# Nanobody mutants against a Fusarium antifungal protein

Our target is an antifungal protein from Fusarium.

Target sequence: MHFAAVLTAATALAMGASADANADASPEPHSKPGPYESVISARIWGSRDCGGHGNALNYGELTLRGIDNNECHKFEHKIKSVHQYSHADHCKLVLYHDDRCKHGKHIKDGQCRETLRRFRSYRVECK

Starting nanobody, numbered sequentially along the chain: DVQLVESGGGLVQAGGSLRLSCAASGFFNSNYYGYWGRQAPGKGREWVSFISGLGKHAAYASSVKGRFTISRDNAKNTLYLQMNNLKPEDTALYYCAKEAIIGPGGGEPSWGQGTQVTVSS

The predicted pose of the binder on its target:
Amino acid sequence: MHFAAVLTAATALAMGASADANADASPEPHSKPGPYESVISARIWGSRDCGGHGNALNYGELTLRGIDNNECHKFEHKIKSVHQYSHADHCKLVLYHDDRCKHGKHIKDGQCRETLRRFRSYRVECK
Amino acid sequence: DVQLVESGGGLVQAGGSLRLSCAASGFFNSNYYGYWGRQAPGKGREWVSFISGLGKHAAYASSVKGRFTISRDNAKNTLYLQMNNLKPEDTALYYCAKEAIIGPGGGEPSWGQGTQVTVSS
């Protein structure tokens, strides 16, 4: 089980802050708004067991931000497992077997969510 | 190889409008966030706006909120910035960027070379 760094409350708080008002007064490179802050971090796999066995199908890291709230995205590959490292307190990642985010289940940190079928879409839901 | 090309900059009087475009020669679909940033002479780069992969949500720096509108056309691999009620302090090199939602993680956005906007009094 990997410990996910996105559970830091500071990251989630930075997303909600309007500290961006200071960007006009300071020549600071790469200042980003609160909605840019990561709210979900997970690894996605084309095989079951989140890379436990036969794990050549690592499709990379899914990094969702506050601005992604309630947007339905389709996976480009056949995803069979997802390992969520972290989430912001008020957000959850939902995985769907359909490609329209109609009927899904959320995932918990440290959990490998897997399926014999495939996940076709995903959405982050933040309150 | 140029992946992002900005256009639409120019000289405009205060109160005027410009529309910037950012054409992507590579992938720019719903897997990518879109960004606009700017850099005034002698200053650091500052964030202006960014937009979600499907274009349904956008965020703006407080200095441009209400005057600038970011949008995207994923079918055309193009990002836009509509700038209204321009002020002399908006004078800068404006550049676009993209960043993947699913990728290797931890990287900075890929930025274009920029288009100059000059706002005269």

Every structure and binding outcome here is a computational estimate, not a measurement.

## 1. Ala59 to Ser

We begin in the binder's CDR2 with Ala59 to Ser, where the alanine rests against target Pro35. The mutation is computed to be unfavorable, so the starting design remains the current lead. Serine keeps that contact and adds a hydrogen bond to target Tyr36 as the binder shifts. Perhaps the bond does not repay the cost of taking a hydroxyl out of water.

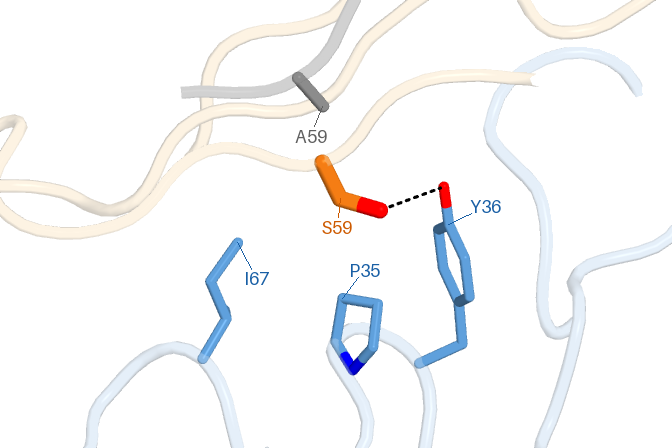
Ala59 to Ser, with the old side chain gray, the new one orange, and target Pro35, Tyr36 and Ile67 blue. Only one of the repeated predictions is pictured each time, with dashes for its possible hydrogen bonds; only those that persist from model to model count as bonds in the text.

## 2. Ile102 to Arg, Glu108 to Tyr

Now take Ile102 to Arg with Glu108 to Tyr, both in CDR3. The isoleucine nestles among target Ile44, Leu62, Phe75 and Tyr122; the glutamate has no regular partner. This mutant comes out far behind in the prediction. It cannot be placed reliably on the target. A charge probably suits that hydrophobic patch poorly, though either mutation could contribute.

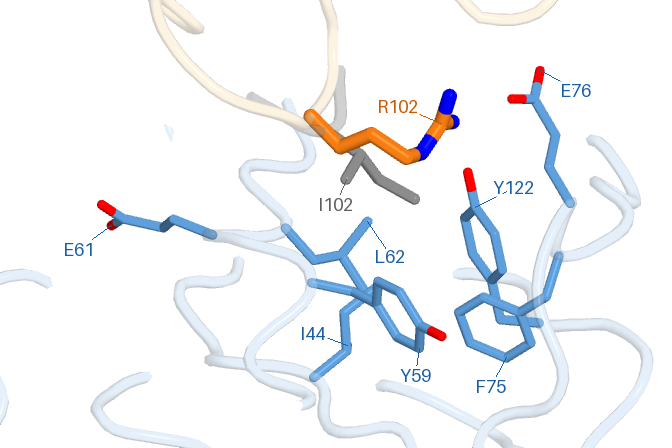
Ile102 to Arg, overlaid on the current lead's pose near target Ile44, Leu62, Phe75 and Tyr122.

## 3. Ile102 to Phe

What about Ile102 to Phe alone, in that same hydrophobic patch? It is predicted to weaken binding. The ring still touches target Ile44 and Leu62, but trades Phe75 and Tyr122 for Glu76. Shape seems to matter here as well as hydrophobicity.

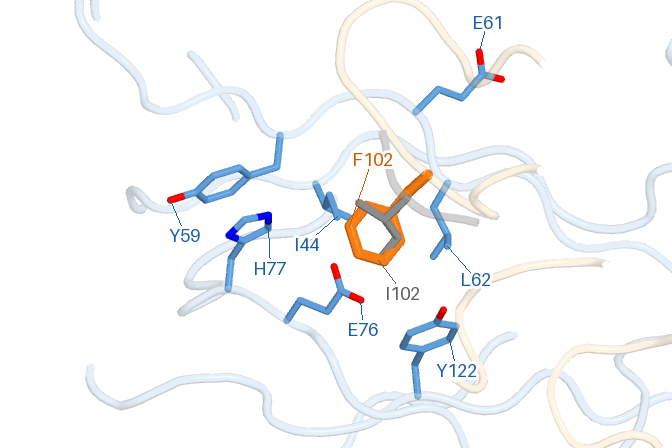
Ile102 to Phe among target Ile44, Leu62, Glu76 and Tyr122.

## 4. Tyr33 to Gln, Gly103 to Tyr

Here we pair Tyr33 to Gln in CDR1 with Gly103 to Tyr in CDR3. Tyr33 lies against target Arg65, Ile67 and Asp68, hydrogen bonding to Asp68 and the backbone of Thr63 and Arg65. The glycine bonds backbone to backbone with target Glu61. The pair is predicted to impair binding severely, and no dependable pose emerges. Losing the ring's packing or crowding the glycine's site could each be responsible.

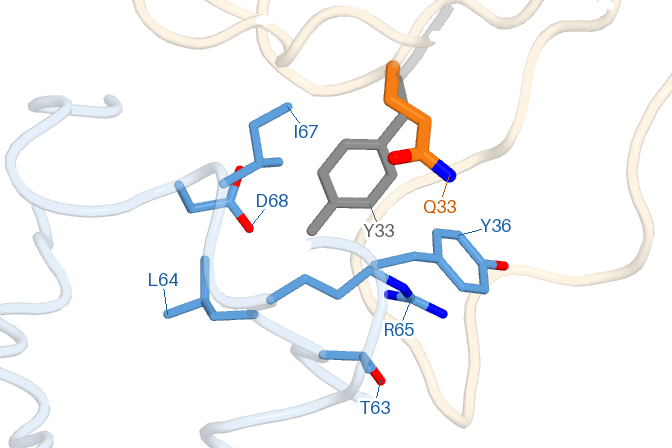
Tyr33 to Gln, overlaid on the current lead's pose beside target Thr63, Arg65, Ile67 and Asp68.

## 5. Glu108 to Thr

Glu108 to Thr changes a CDR3 residue with no lasting hold on the target. The mutant comes out behind in the prediction. Threonine finds no partner either, and the repositioned binder even gains hydrogen bonds through its Asn29 and Asn31. The contacts do not explain this result.

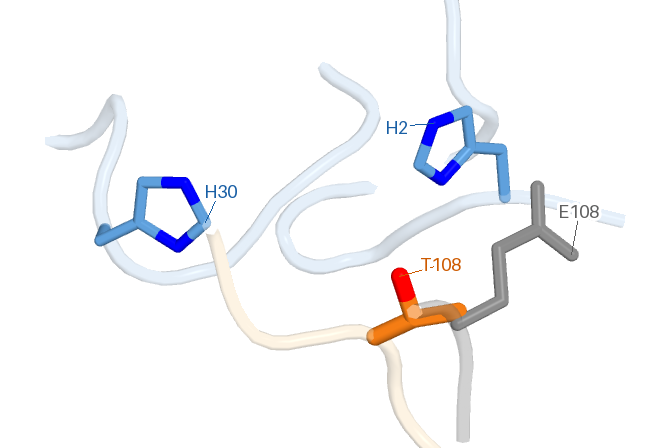
Glu108 to Thr, shown with target His2 and His30.

## 6. Ser52 to His, Pro104 to Asn

Consider Ser52 to His in CDR2 with Pro104 to Asn in CDR3. The serine touches target Ile67 and hydrogen bonds to Glu71; the proline makes no consistent contact. Together they are computed to be unfavorable. Histidine bonds instead to target Asp68 and His73, while asparagine grazes target Arg43. Binder Leu54 loses its packing against target Glu71, so the bulkier histidine may be unseating CDR2.

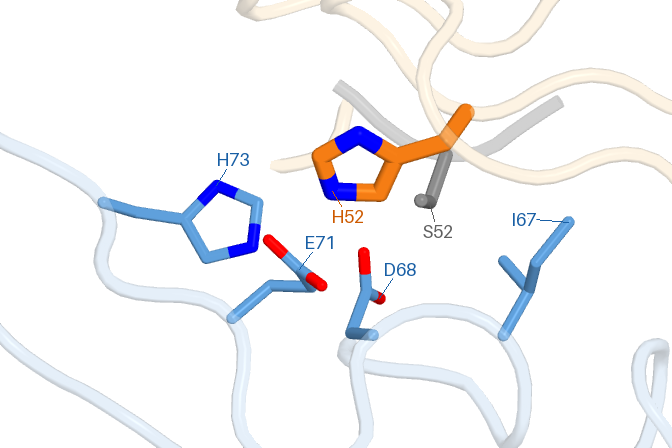
Ser52 to His beside target Ile67, Asp68, Glu71 and His73.

## 7. Leu54 to Arg, Ile101 to Val

This mutant combines Leu54 to Arg in CDR2 with Ile101 to Val in CDR3. The leucine meets target Glu71 through packing and a backbone hydrogen bond, and the isoleucine pairs its backbone with target Thr63. The combination is predicted to weaken binding. Its placement is too uncertain for us to read contacts or blame either mutation.

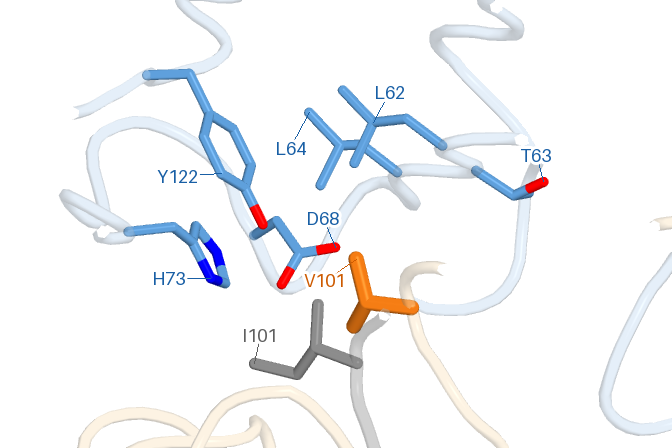
Ile101 to Val, shown with target Leu62, Thr63, Leu64 and Tyr122.

## 8. Ala59 to Lys, Glu99 to Phe

Ala59 to Lys alters the contact with target Pro35, while Glu99 to Phe replaces a CDR3 residue salt-bridged to target Arg65. The prediction is essentially level, and the current lead stays. Lysine reaches target Pro35 and Ile67, phenylalanine leans on Arg65, and some CDR2 contacts with target Glu71 disappear. The new packing may offset those losses, or the salt bridge may be worth little.

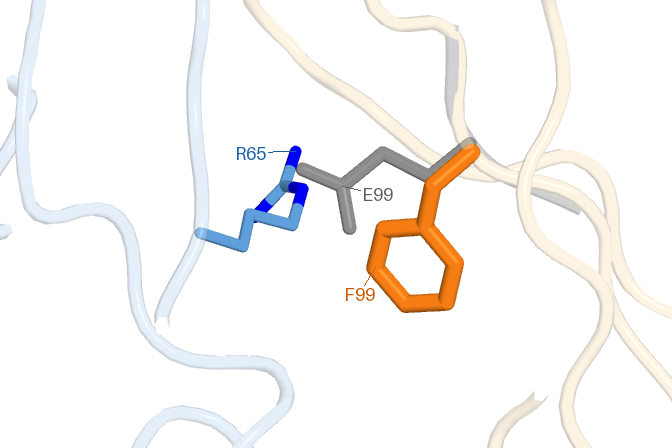
Glu99 to Phe beside target Arg65, with the old binder superimposed on the new pose.

## 9. Tyr33 to Arg, Glu99 to Gln

Next come Tyr33 to Arg and Glu99 to Gln. Recall that the tyrosine contacts target Thr63, Arg65, Ile67 and Asp68, and the glutamate pairs with Arg65. This mutant is predicted to strengthen binding greatly, and it becomes the current lead.

Arg33 keeps the bond to target Thr63 and forms a salt bridge with Asp68, despite lying near the target's positive Arg65. Gln99 only brushes that arginine. As the pose adjusts, binder Leu54 reaches target His73 and binder Ile101 reaches target Tyr122. The new salt bridge plausibly helps, but the gain belongs to the pair.

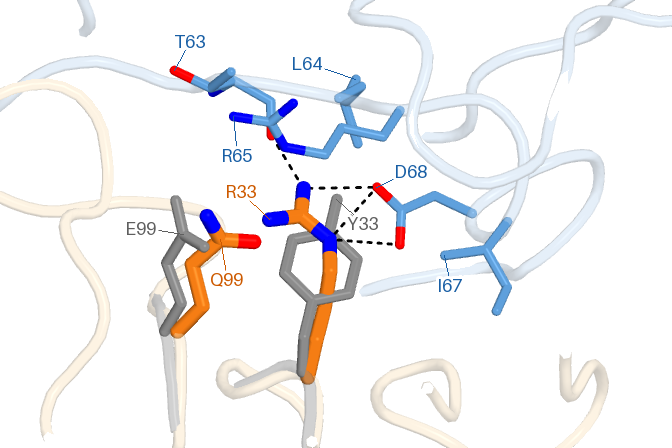
Tyr33 to Arg and Glu99 to Gln near target Thr63, Arg65 and Asp68, with the old binder superimposed on the new pose.

## 10. Leu54 to Ala

Leu54 to Ala trims a side chain that now lies across target Glu71 and His73. It is predicted to impair binding. Alanine keeps both the packing and the backbone bond with Glu71 but loses His73, which suggests that the longer reach is useful.

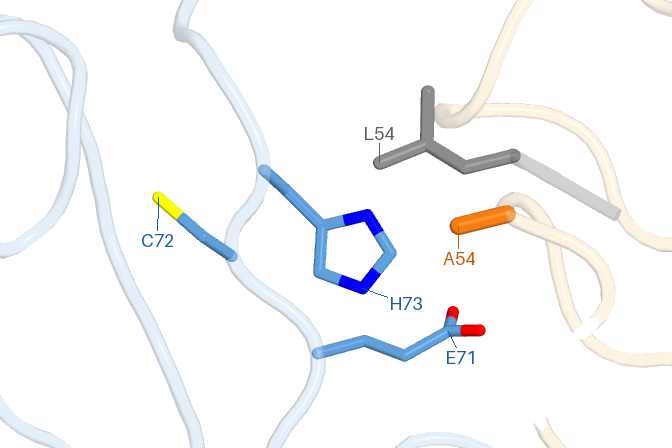
Leu54 to Ala next to target Glu71, Cys72 and His73.

## 11. His57 to Asn

Staying in CDR2, we have His57 to Asn. The histidine touches target Ile67 and hydrogen bonds to the backbone of Asn69. This mutant comes out ahead in the prediction and takes over as the current lead. Asparagine preserves both contacts and adds a bond to the backbone of target Ile67. Its compact amide probably fits this stretch of main chain better.

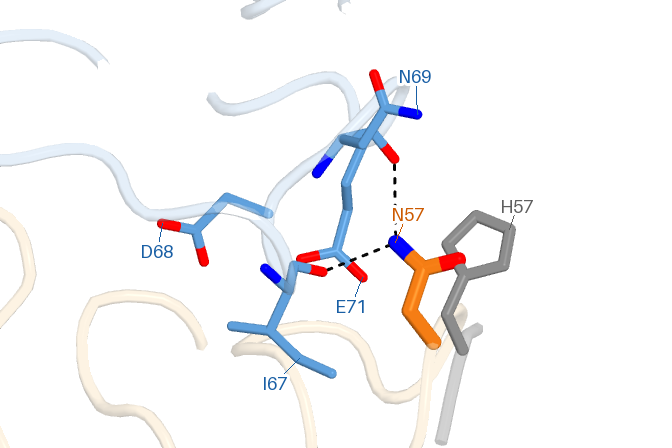
His57 to Asn alongside target Ile67, Asp68, Asn69 and Glu71.

## 12. Asn29 to Phe, Arg33 to Tyr

In CDR1, Asn29 to Phe accompanies Arg33 to Tyr. The asparagine skims target Glu76, while the arginine holds the salt bridge to target Asp68. The result is computed to be strongly unfavorable. Phe29 finds no stable contact, Tyr33 resumes its original ones, and binder Gln99 loses a hydrogen bond to target Arg65. The missing salt bridge is a likely cause, although an exposed phenylalanine may also cost something.

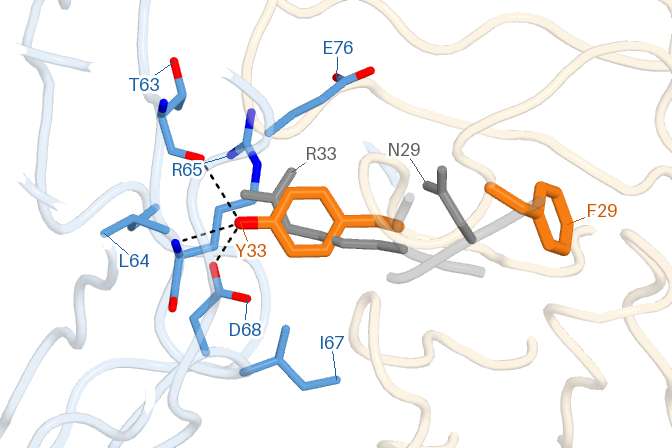
Arg33 to Tyr and Asn29 to Phe with target Thr63, Arg65, Asp68 and Glu76.

## 13. Arg33 to Lys

Arg33 to Lys exchanges one positive residue for another, at the position touching target Thr63, Arg65, Ile67 and Asp68. In the prediction, lysine comes out behind. It retains the salt bridge to Asp68 but gives up the bond to Thr63 and the packing against Arg65. Apparently arginine's broad, flat guanidinium group supplies more than charge.

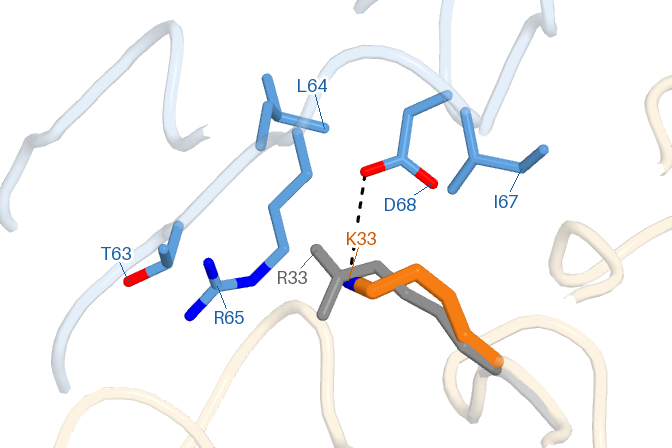
Arg33 to Lys near target Thr63, Arg65, Ile67 and Asp68.

## 14. Leu54 to Arg, Lys56 to Arg

Now look at Leu54 to Arg with Lys56 to Arg. Both CDR2 residues engage target Glu71; the leucine also touches His73, and the lysine bonds to the backbone of Asn70. Predicted binding is about unchanged, so we keep the current lead. Those contacts survive, with Arg54 adding a bond to the backbone of target Cys72 and Arg56 resting against Asn70. These positions seem to tolerate other long side chains.

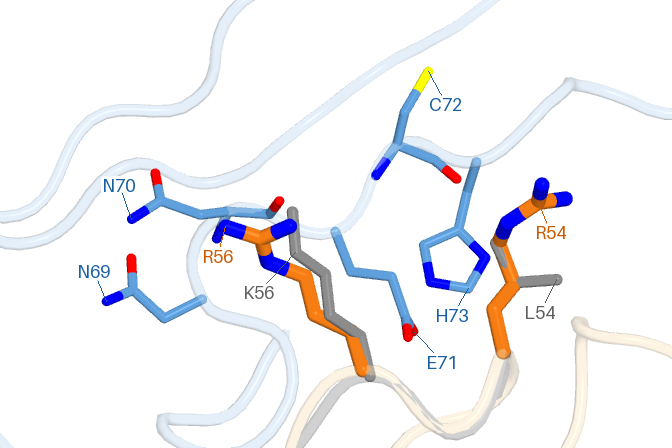
Leu54 to Arg and Lys56 to Arg along target Asn70, Glu71, Cys72 and His73.

## 15. Ile51 to Met, Gly105 to Glu

Ile51 to Met in CDR2 comes with Gly105 to Glu in CDR3. The isoleucine only just reaches target Ile67, and the glycine grazes target Glu61 and Thr63. The pair is computed to be favorable, and both mutations enter the current lead. Methionine remains peripheral, while Glu105 forms a salt bridge with target Arg43 despite the nearby negative Glu61. Binder Pro109 also settles against target Tyr36. The charge pair is the likelier explanation, though neither mutation is tested alone.

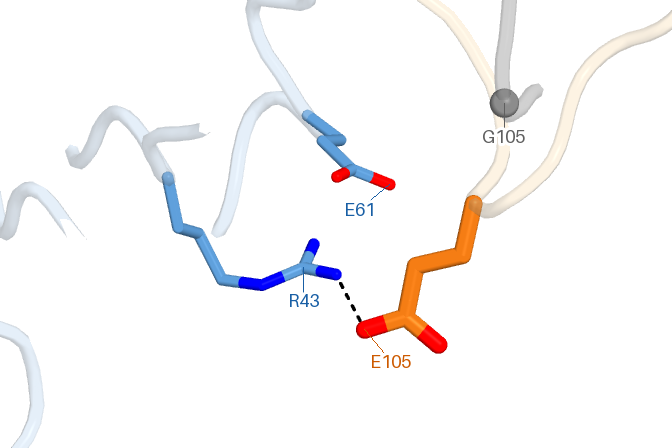
Gly105 to Glu with target Arg43 and Glu61.

## 16. Ile102 to Phe

We meet Ile102 to Phe in this new background, where the isoleucine still sits among target Ile44, Leu62, Phe75 and Tyr122. The mutation is predicted to weaken binding again. The ring picks up target Tyr59 but loses Phe75 and Tyr122, and binder Glu105 loses its salt bridge. The larger side chain may be displacing CDR3.

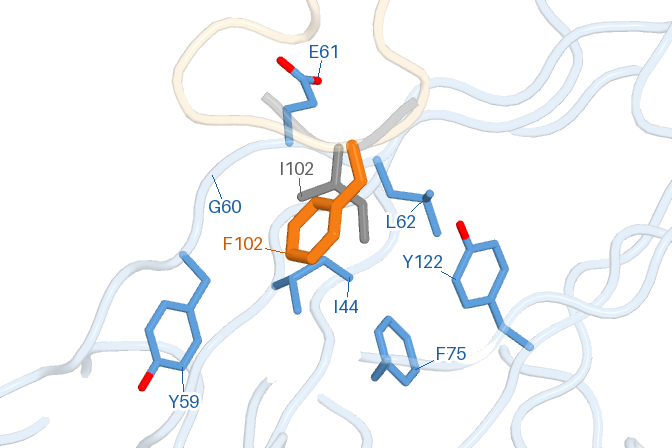
Ile102 to Phe amid target Ile44, Tyr59, Leu62, Phe75 and Tyr122.

## 17. Gly53 to His, Ile102 to Phe

Suppose Gly53 to His joins Ile102 to Phe. The CDR2 glycine bonds through its backbone to target Glu71, and the isoleucine occupies the hydrophobic patch. This mutant comes out far behind the current lead in the prediction, with no trustworthy pose. Since the drop exceeds that for phenylalanine alone, histidine probably adds harm, perhaps by crowding the turn around target Glu71.

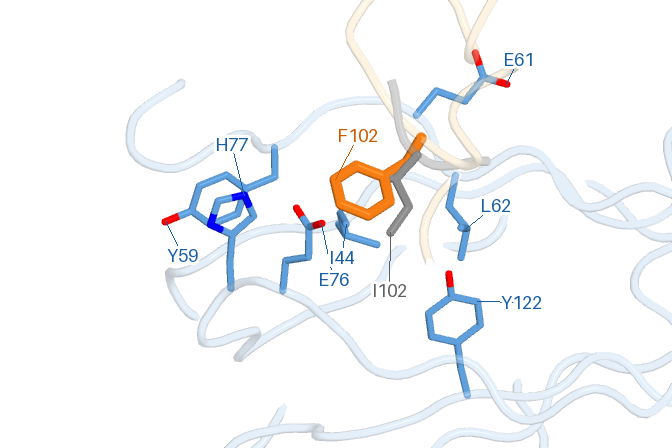
Ile102 to Phe, shown with target Ile44, Leu62, Glu76 and Tyr122.

## 18. Ile102 to Asn

Ile102 to Asn puts a polar side chain of similar size against target Ile44, Leu62, Phe75 and Tyr122. It is predicted to impair binding. Asparagine hydrogen bonds to the backbone of target Tyr59 and Glu61, but of the original packing only Ile44 remains. Those bonds seem a poor exchange for hydrophobic contact.

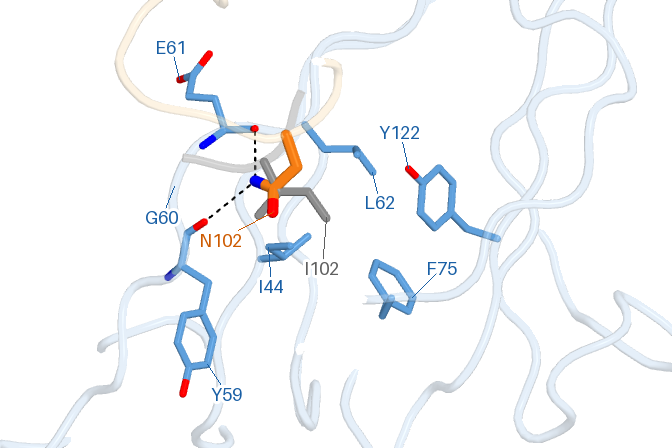
Ile102 to Asn among target Ile44, Tyr59, Glu61 and Leu62.

## What the predictions favor

The best design overall is mutant 15, which comes out far ahead of the start in the prediction and has a confidently modelled interface. It carries Tyr33 to Arg, Ile51 to Met, His57 to Asn, Glu99 to Gln and Gly105 to Glu.

Final sequence: DVQLVESGGGLVQAGGSLRLSCAASGFFNSNYRGYWGRQAPGKGREWVSFMSGLGKNAAYASSVKGRFTISRDNAKNTLYLQMNNLKPEDTALYYCAKQAIIGPEGGEPSWGQGTQVTVSS

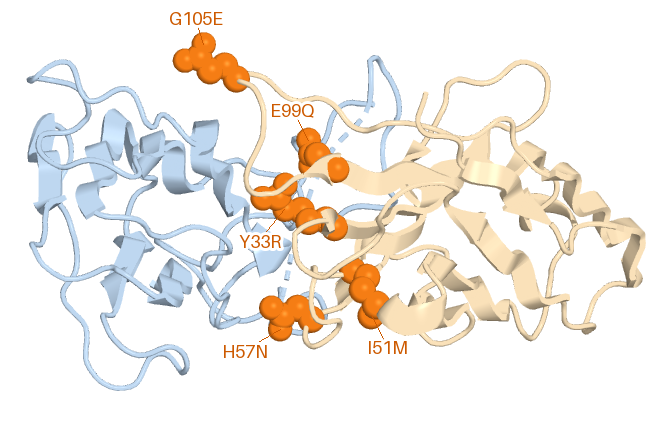
The final complex, with the target pale blue, the binder pale orange and the side chains that differ from the start as orange spheres.

So what does this target want? In CDR3, the predictions favor a branched, hydrophobic isoleucine at 102 against target Ile44, Leu62, Phe75 and Tyr122, flanked by backbone bonds to target Thr63 and Glu61. In CDR1, they favor arginine at 33, reaching both target Asp68 and the Thr63 backbone. In CDR2, they favor a compact amide at 57, alanine over serine at 59, enough length at 54 to reach target His73, and probably small residues at 52 and 53 beside target Glu71. Binder Gln99, facing target Arg65, and binder Glu105, facing target Arg43, are supported only as parts of paired mutations.

The predictions argue against aromatic, polar or charged replacements at binder position 102, and against shortening 54 to alanine. They also caution us against judging by added hydrogen bonds alone, since several mutants gain them and still come out behind.